Q: The target is a DUF5666 domain-containing protein from a Gemmatimonadales bacterium: MPLGRLGVGALLVVALWSSACVDRERPSFLGPNNSLGPVIDIQVPSQDTTVVLGSNVLVAGLAVDLDGVDVVIFDVIGVNFTLPPLNTDADTVLFSFTVPTSGLVAGDTVTVGIFGFDLLGERGDTAFRRVVLQ

The starting nanobody, numbered sequentially along its chain, is: QVQLQESGGGLVQAGGSLRLSCAVSGITFSDYFMYWYRQAPGKQRELVAIILTETITYYADSAKGRFTISRDNTKNTVYLQMDNLKPEDTAVYYCNAGRVLDDYWGQGTQVTVSS

The two are predicted to dock like this:
């Protein structure tokens, strides 16, 4: 299908969306009175993985909050790399960035943590991805 | 053990200024992003400002132009300079240190802005 067809190694969430997301319900964290912060779905890489030494790491996905995503914070460790926050005010926000791996060696790990705040100031859970260089 | 200790809160008239401090021990302070949050009575806790490095910051809309977050990595301390205070800024202000899997909170300091 087209989303998996975007061809980043079948890392696209189309398969994770179960291809049958015609009537996608919002998760329970959107329940009454408990406003949770944005949900982060890291689509690339689709899971913790390894990359060939010398390859940079592509990270892409989306943040979703029915109250509106205010900002997305990118927290990357294992490499000297800092991204500024992503400011926005949309209910669904796409993100994409590349983590450089120059200076790393085989066996080194890059860990990406991503979370956001909604327009009500609520913080969401951190989504993680770990990538090992081989 | 990790400790975050806020100070500098108090009572101030509208239009006034306060400087909050948060002293941090038990971690390598320079490795952590630092946050200020606030919570007014009956409201949810909301983000005020973030400082990732000494030069990379973010402010919630309610704080832009009036508040300044800064950090001194030699003193393991993050600051929130609050200028032109308004009654709606009345809240308990919390500092928070975060790094991927680590999440540490202070106990808060009360800021009260009278009209």
């Amino acid at each position: 299908m087209p989303l998996g067809r975007l061809g980043v190694g079948a890392l696209l969430v189309v398969a994770l969306w179960s291809s049958a997301c015609v009537d996608r319900e919002r998760p329970s964290f959107l329940g009454p009175n408990n406003s949770l912060g944005p949900v982060i779905d890291i689509q690339v890489p689709s899971q913790d993985t390894t990359v060939v030494l010398g390859s940079n790491v592509l990270v892409a996905g989306l943040a979703v909050d029915l109250d509106g995503v205010d900002v997305v914070i990118f927290d990357v460790i294992g490499v000297n790399f800092t991204l500024p926050p992503l400011n926005t005010d949309a209910d669904t926000v796409l993100f994409s960035f590349t983590v450089p791996t120059s200076g790393l060696v085989a066996g080194d790990t890059v860990t990406v943590g991503i979370f956001g705040f909604d327009l009500l100031g609520e913080r969401g859970d951190t989504a993680f991805r770990r990538v090992v260089l081989q | 053990q990790v400790q975050l200790q806020e100070s500098g809160g108090g009572l101030v008239q509208a239009g006034g200024s306060l400087r909050l401090s948060c002293a941090v021990s038990g971690i390598t302070f320079s490795d952590y992003f630092m946050y200020w949050y606030r919570q007014a009575p009956g409201k949810q806790r909301e983000l005020v400002a973030i400082i990732l490095t000494e030069t990379i910051t973010y402010y919630a809309d309610s704080a832009k132009g009036r508040f300044t977050i800064s950090r001194d990595n030699t003193k393991n301390t993050v600051y929130l300079q609050m200028d032109n205070l308004k009654p709606e800024d009345t809240a308990v202000y919390y500092c928070n240190a975060g790094r991927v899997l680590d999440d540490y909170w202070g106990q808060g300091t009360q800021v009260t802005v009278s009209s």

A: All structures and binding effects here come from computation, not measurement.

Q: What is the expected effect of the first swap, D103Q?

A: It is expected to diminish binding, so the starting design stays. The binder's Asp103, in CDR3, has no steady contact with the target, and the glutamine variant cannot be placed reliably. The contacts don't explain this loss.

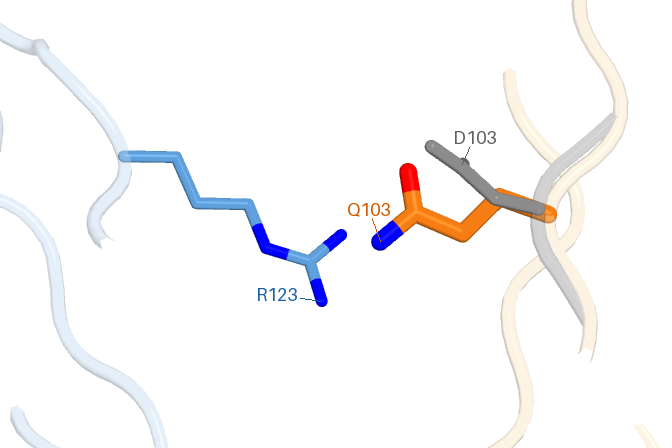
D103Q on the earlier pose with target Arg123; close-ups show old side chains in gray, new ones in orange and target residues in blue. Throughout, dashed lines are the polar contacts of just the one model drawn; some don't hold up in repeat predictions, and the text doesn't count them.

Q: How does V100I bind compared with the starting design?

A: More tightly, by prediction, so it carries forward. In CDR3, Val100 makes a backbone hydrogen bond to the target's Asp75 and rests against its Asp75, Ile77 and Phe128. Isoleucine keeps all this and also reaches target Thr111. Its extra carbon probably fills this largely nonpolar patch better.

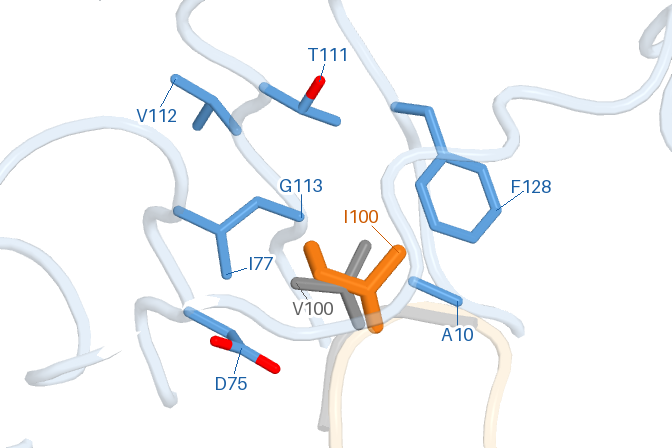
V100I with target Asp75, Ile77, Thr111 and Phe128.

Q: Gain, loss or no change from Y35F with I56V?

A: A predicted loss, and both are dropped. Tyr35 in CDR1 lies against the target's Phe115 and Phe117, while Ile56 in CDR2 touches its Pro84. One swap removes a hydroxyl and the other a carbon, but with no dependable pose, neither can be singled out.

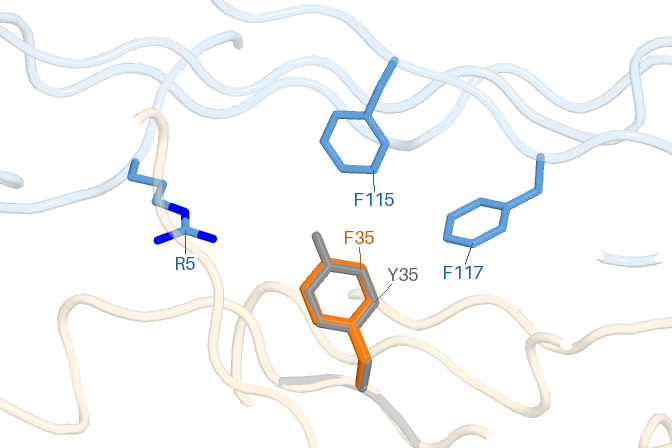
Y35F on the earlier pose, with target Phe115 and Phe117.

Q: What should Y35H with R99N do to binding?

A: It is expected to diminish binding greatly, and the pair is discarded. Histidine offers the target's phenylalanines a smaller, more polar ring. In CDR3, Arg99 forms a salt bridge with target Asp75 and touches target Ile77, and neutral asparagine cannot supply that charge. Either swap could matter, as the variant's placement is uncertain.

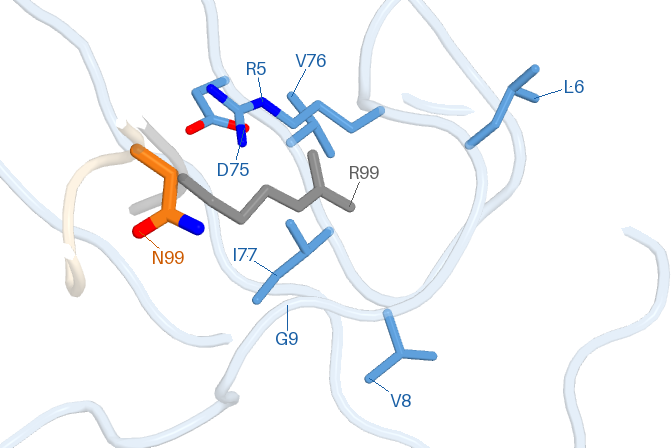
R99N on the earlier pose, with target Asp75, Val76 and Ile77.

Q: How does Y58H with L101F compare with the best design so far?

A: It is predicted to bind more tightly, and both swaps are kept. In CDR2, Tyr58 hydrogen-bonds to the target's Asp70 and touches its Val71 and Asn87. Histidine retains the Asp70 bond and Val71 contact while also bonding to Asn87, so its ring nitrogens seem suited to this polar edge. In CDR3, Leu101 touches target Phe128, whereas Phe101 meets target Ile77, which the binder's Arg99 leaves. The binder's Leu47 and Ile56 gain target Gly121 and Pro85 respectively, though its Asp61 nears the like-charged Asp70. Neither swap alone can be credited.

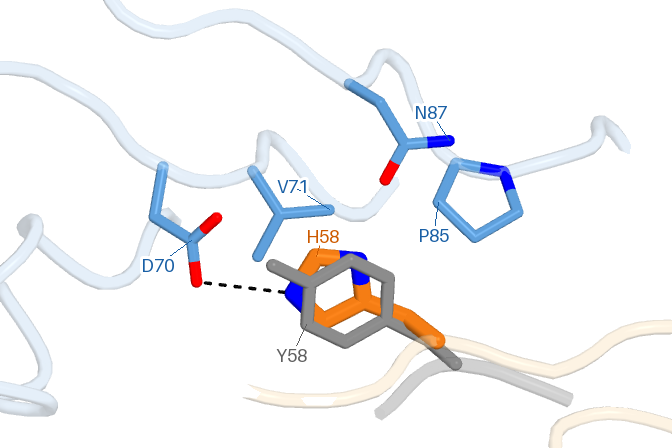
Y58H with target Asp70, Val71 and Asn87.

Q: Gain, loss or no change from I50L with I56D?

A: A computed gain, and both CDR2 swaps carry forward. Leu50 touches the target's Ile73 and Phe117, as isoleucine does, and Asp56 keeps the contacts with its Pro84 and Pro85. The binder's Leu52 now reaches target Ile73. Leucine's different branching may let its neighbor settle closer, but either swap could be responsible.

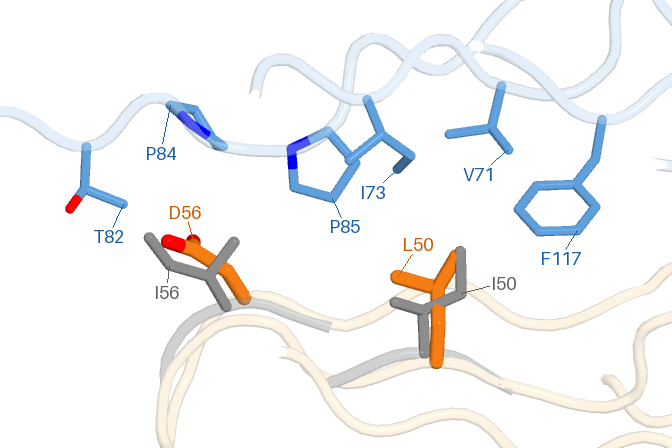
I50L and I56D with target Ile73, Pro84, Pro85 and Phe117.

Q: What effect is expected from Y35F with R99E?

A: Much weaker predicted binding, so neither stays. The binder's Phe35 keeps tyrosine's contacts with target Phe115 and Phe117. Arg99, however, has a salt bridge to target Asp75 and a hydrogen bond to the backbone of target Val76. Glutamate loses both and puts negative charge beside Asp75. Repulsion is a likely cause, though the swaps aren't tested separately.

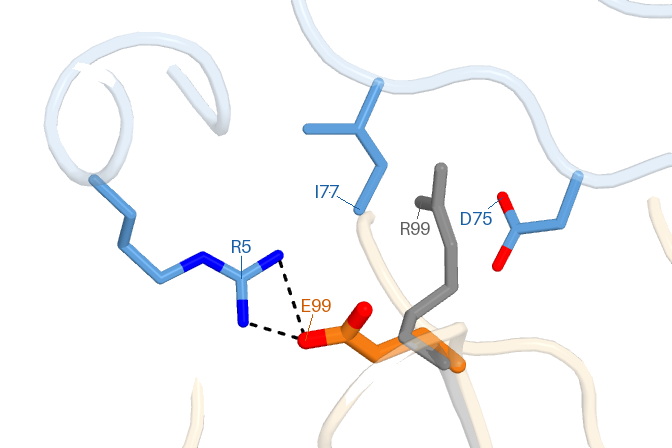
R99E with target Asp75 and Ile77.

Q: Describe how L50M binds relative to the best design so far.

A: Far more weakly in the model, so Leu50 stays. Methionine keeps the target's Ile73 but trades its Phe117 for Val71 and Pro85. The binder's Tyr35, Leu47 and Leu52 lose target Phe115, Gly121 and Ile73 respectively, and a new contact between binder Trp105 and target Leu30 doesn't compensate. The longer chain appears to unsettle the surrounding fit.

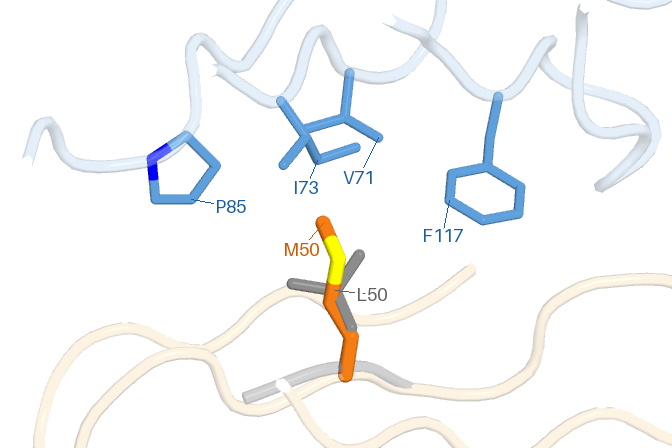
L50M with target Val71, Ile73, Pro85 and Phe117.

Q: Is F33V with L52I a gain, a loss or neither?

A: A large predicted loss, and both are dropped. Phe33 in CDR1 covers the target's Ile73 and Asp75, while the smaller valine makes no lasting contact. The binder's Ile52 keeps target Pro85 but loses Ile73, and its Arg99 nestles less against Asp75. Uncovering Ile73 from both positions probably contributes.

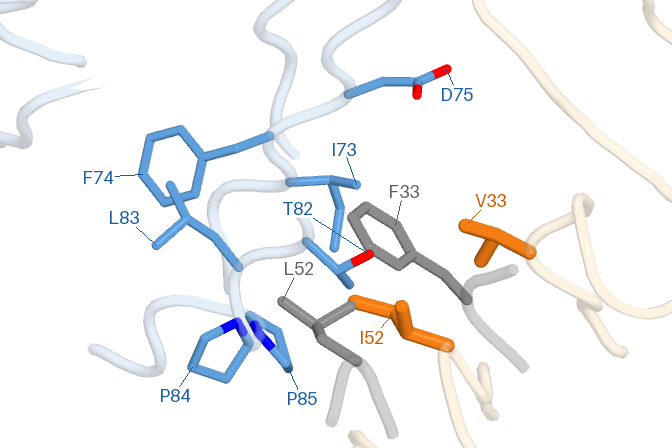
F33V and L52I with target Ile73, Asp75 and Pro85.

Q: What is the expected effect of L52I with I100R?

A: Binding is expected to fall sharply, and the pair is set aside. In the best design so far, Leu52 bridges target Ile73 and Pro85, and Ile100 sits among target Asp75, Ile77, Thr111, Val112, Gly113 and Phe128. A long, charged arginine probably suits that pocket poorly, but no reliable pose emerges, and L52I may share the blame.

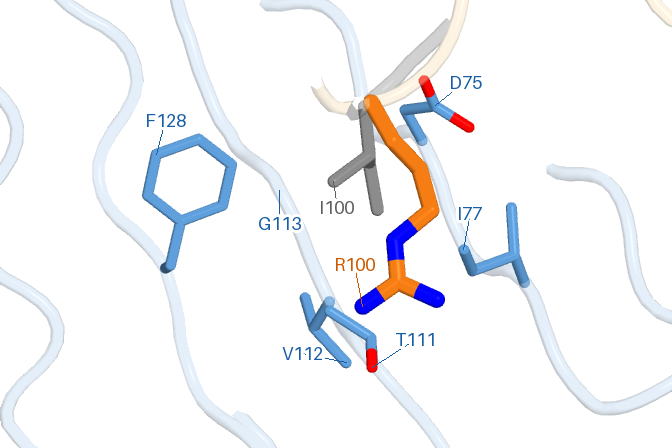
I100R on the earlier pose, with target Ile77, Thr111 and Phe128.

Q: How does the variant with Y35L and I100E compare?

A: It is modelled to bind far more weakly, and neither swap stays. Leucine removes the binder's aromatic ring from target Phe115 and Phe117, while glutamate would bring negative charge into the pocket beside target Asp75. Both are plausible costs, but the pose is too uncertain to show new contacts.

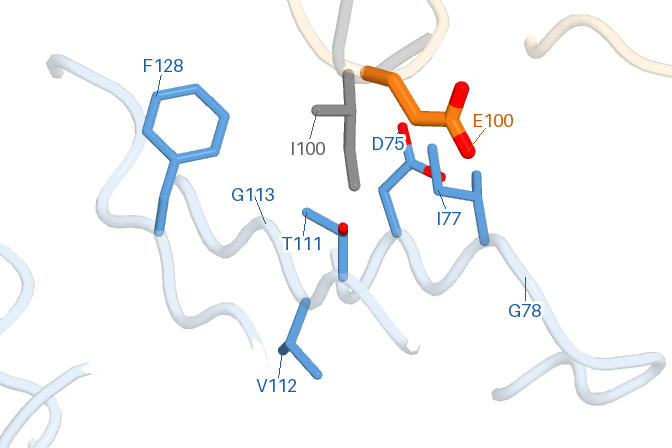
I100E on the earlier pose, with target Asp75, Ile77 and Phe128.

Q: Gain, loss or no change from D56G with F101L?

A: About no change is predicted, so the best design so far stands. The binder's Gly56 only grazes target Pro85, where aspartate touches both prolines, and its Leu101 moves from target Ile77 back to Phe128. The binder's Arg99 regains Ile77, while its Leu52 loses target Ile73 and its Ile100 loses target Val112 and Gly113. Positions 56 and 101 may be tolerant, or the effects may cancel.

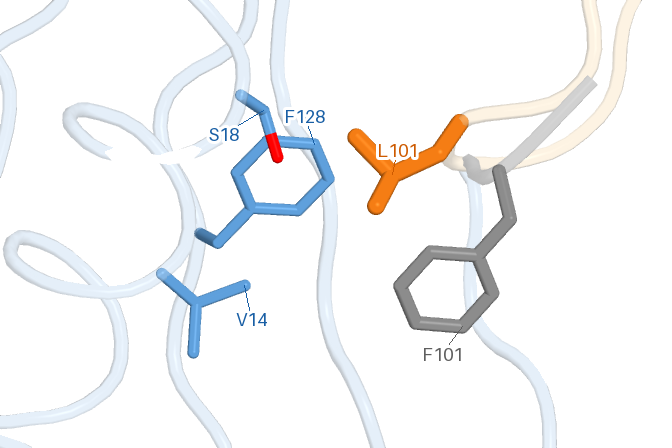
F101L with target Val14, Ser18 and Phe128.

Q: What should L52Y with T57Y do?

A: It is expected to diminish binding, and both CDR2 swaps are dropped. Tyr52 touches the target's Thr82 in place of its Ile73 and Pro85, suggesting that the ring is too large for leucine's spot. The binder's position 57 stays marginal, brushing target Pro85 as threonine and Asn87 as tyrosine.

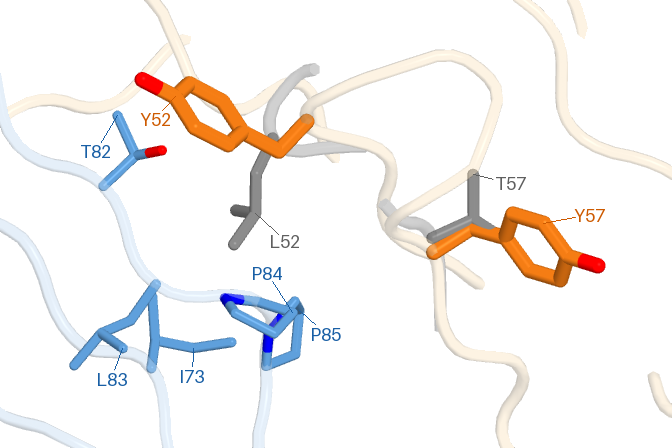
L52Y and T57Y with target Ile73, Thr82 and Pro85.

Q: Describe how I100H binds beside the best design so far.

A: Far more weakly, by prediction, so Ile100 remains. Histidine keeps the backbone bond to target Asp75, adds another hydrogen bond to it and still touches target Ile77. But it loses the target's Thr111, Val112, Gly113 and Phe128, and the binder's Arg99 loses its bond to target Val76. The added bond apparently cannot repay an emptied pocket.

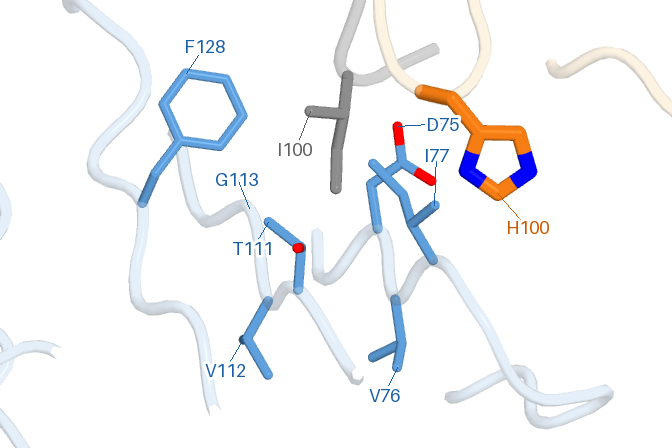
I100H with target Asp75, Ile77, Thr111 and Phe128.

Q: Gain, loss or no change from L50F?

A: A large computed loss, so the swap is dropped. Phenylalanine keeps the target's Ile73 and Phe117 and adds its Val71 and Pro85, yet the binder's Leu52 loses Ile73, as it does with methionine here. Extra bulk seems to crowd the site, even though binder Asp61 moves clear of target Asp70.

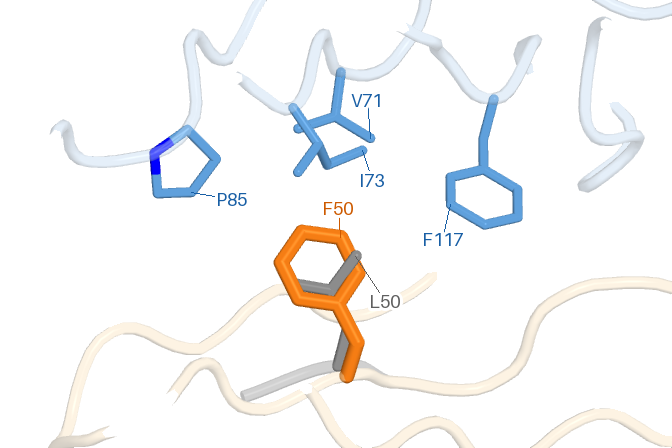
L50F with target Val71, Ile73, Pro85 and Phe117.

Q: What is expected from L52E with T57G?

A: Greatly diminished binding is predicted, and neither stays. The binder's Glu52 keeps target Pro85 but loses Ile73, its Gly57 gives up threonine's faint touch on Pro85, and its Asp56 leaves both target prolines. Charge on a nonpolar surface and a more flexible loop could each contribute.

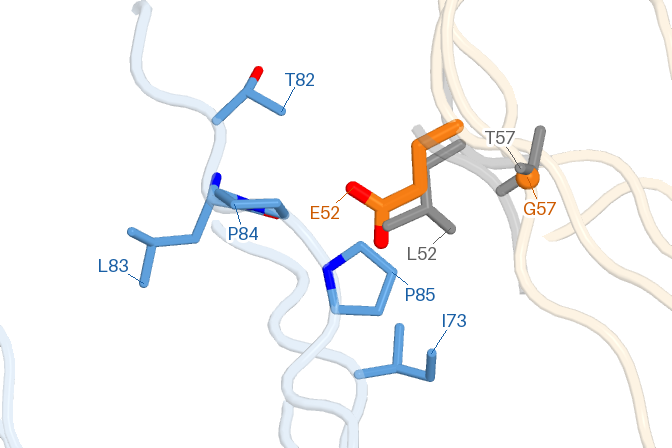
L52E and T57G with target Ile73, Pro84 and Pro85.

Q: How does D56Q with I100K compare?

A: It is modelled to bind far more weakly, and both are discarded. The binder shifts on the target, and its Gln56 keeps target Pro84 but loses Pro85. Its Lys100 retains only the backbone bond to target Asp75 and contact with Ile77, which binder Arg99 now touches too. The vacated pocket echoes I100H, making lysine the likelier cause.

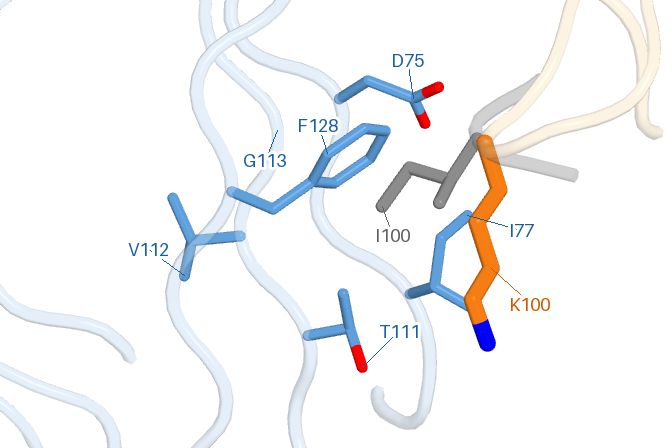
I100K with target Asp75, Ile77, Thr111 and Phe128.

Q: Gain, loss or no change from F33W with L50I?

A: A predicted loss, so neither is kept. The binder's Trp33 adds target Phe74 to Ile73 and Asp75, and its Ile50 keeps leucine's partners. However, binder Leu52 loses target Ile73 and binder Asp56 loses target Pro85. The larger ring or the changed branching could be displacing these neighbors.

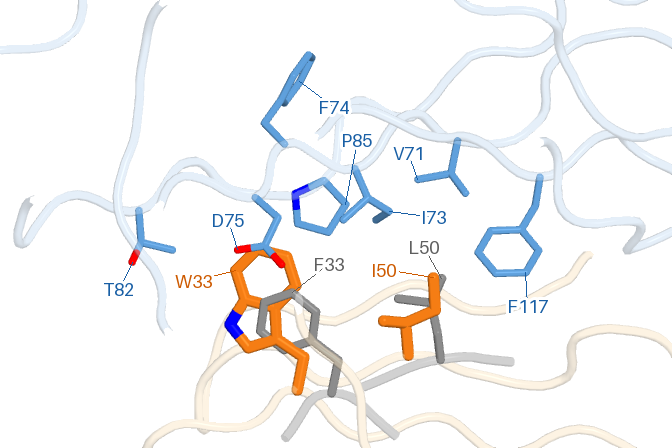
F33W and L50I with target Ile73, Phe74, Asp75 and Phe117.

Q: Which design is best overall?

A: The one from round six, carrying I50L, I56D, Y58H, V100I and L101F. It has a confidently modelled interface and is predicted to bind far better than the start: QVQLQESGGGLVQAGGSLRLSCAVSGITFSDYFMYWYRQAPGKQRELVALILTETDTHYADSAKGRFTISRDNTKNTVYLQMDNLKPEDTAVYYCNAGRIFDDYWGQGTQVTVSS

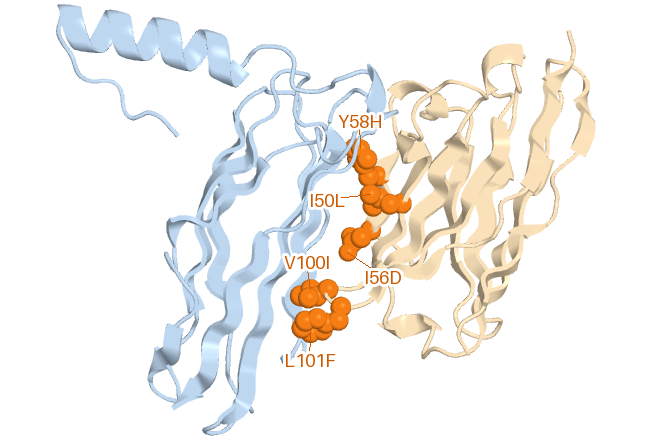
The final complex, with the target pale blue, the binder pale orange and side chains that differ from the start as orange spheres.

Q: What does this target want from a binder?

A: The predictions favor a close, mostly nonpolar fit across its strands. The clearest preferences, backed by single swaps, are isoleucine at binder position 100, filling the pocket by target Ile77, Thr111 and Phe128, and leucine over methionine or phenylalanine at position 50, against target Ile73 and Phe117.

Paired swaps suggest keeping the binder's Phe33 and Leu52 on target Ile73, its Tyr35 on target Phe115 and Phe117, and its positive Arg99 beside target Asp75. The binder's His58 supplies hydrogen bonds to target Asp70 and Asn87, its framework Tyr37, Glu46 and Leu47 cover the area around target Phe117 and Gly121, and its positions 56 and 101 look more forgiving.

The predictions disfavor polar or charged side chains at binder position 100, negative charge facing target Asp75, and extra bulk at binder position 50. An added contact seems to be worth little when it costs the neighbors theirs.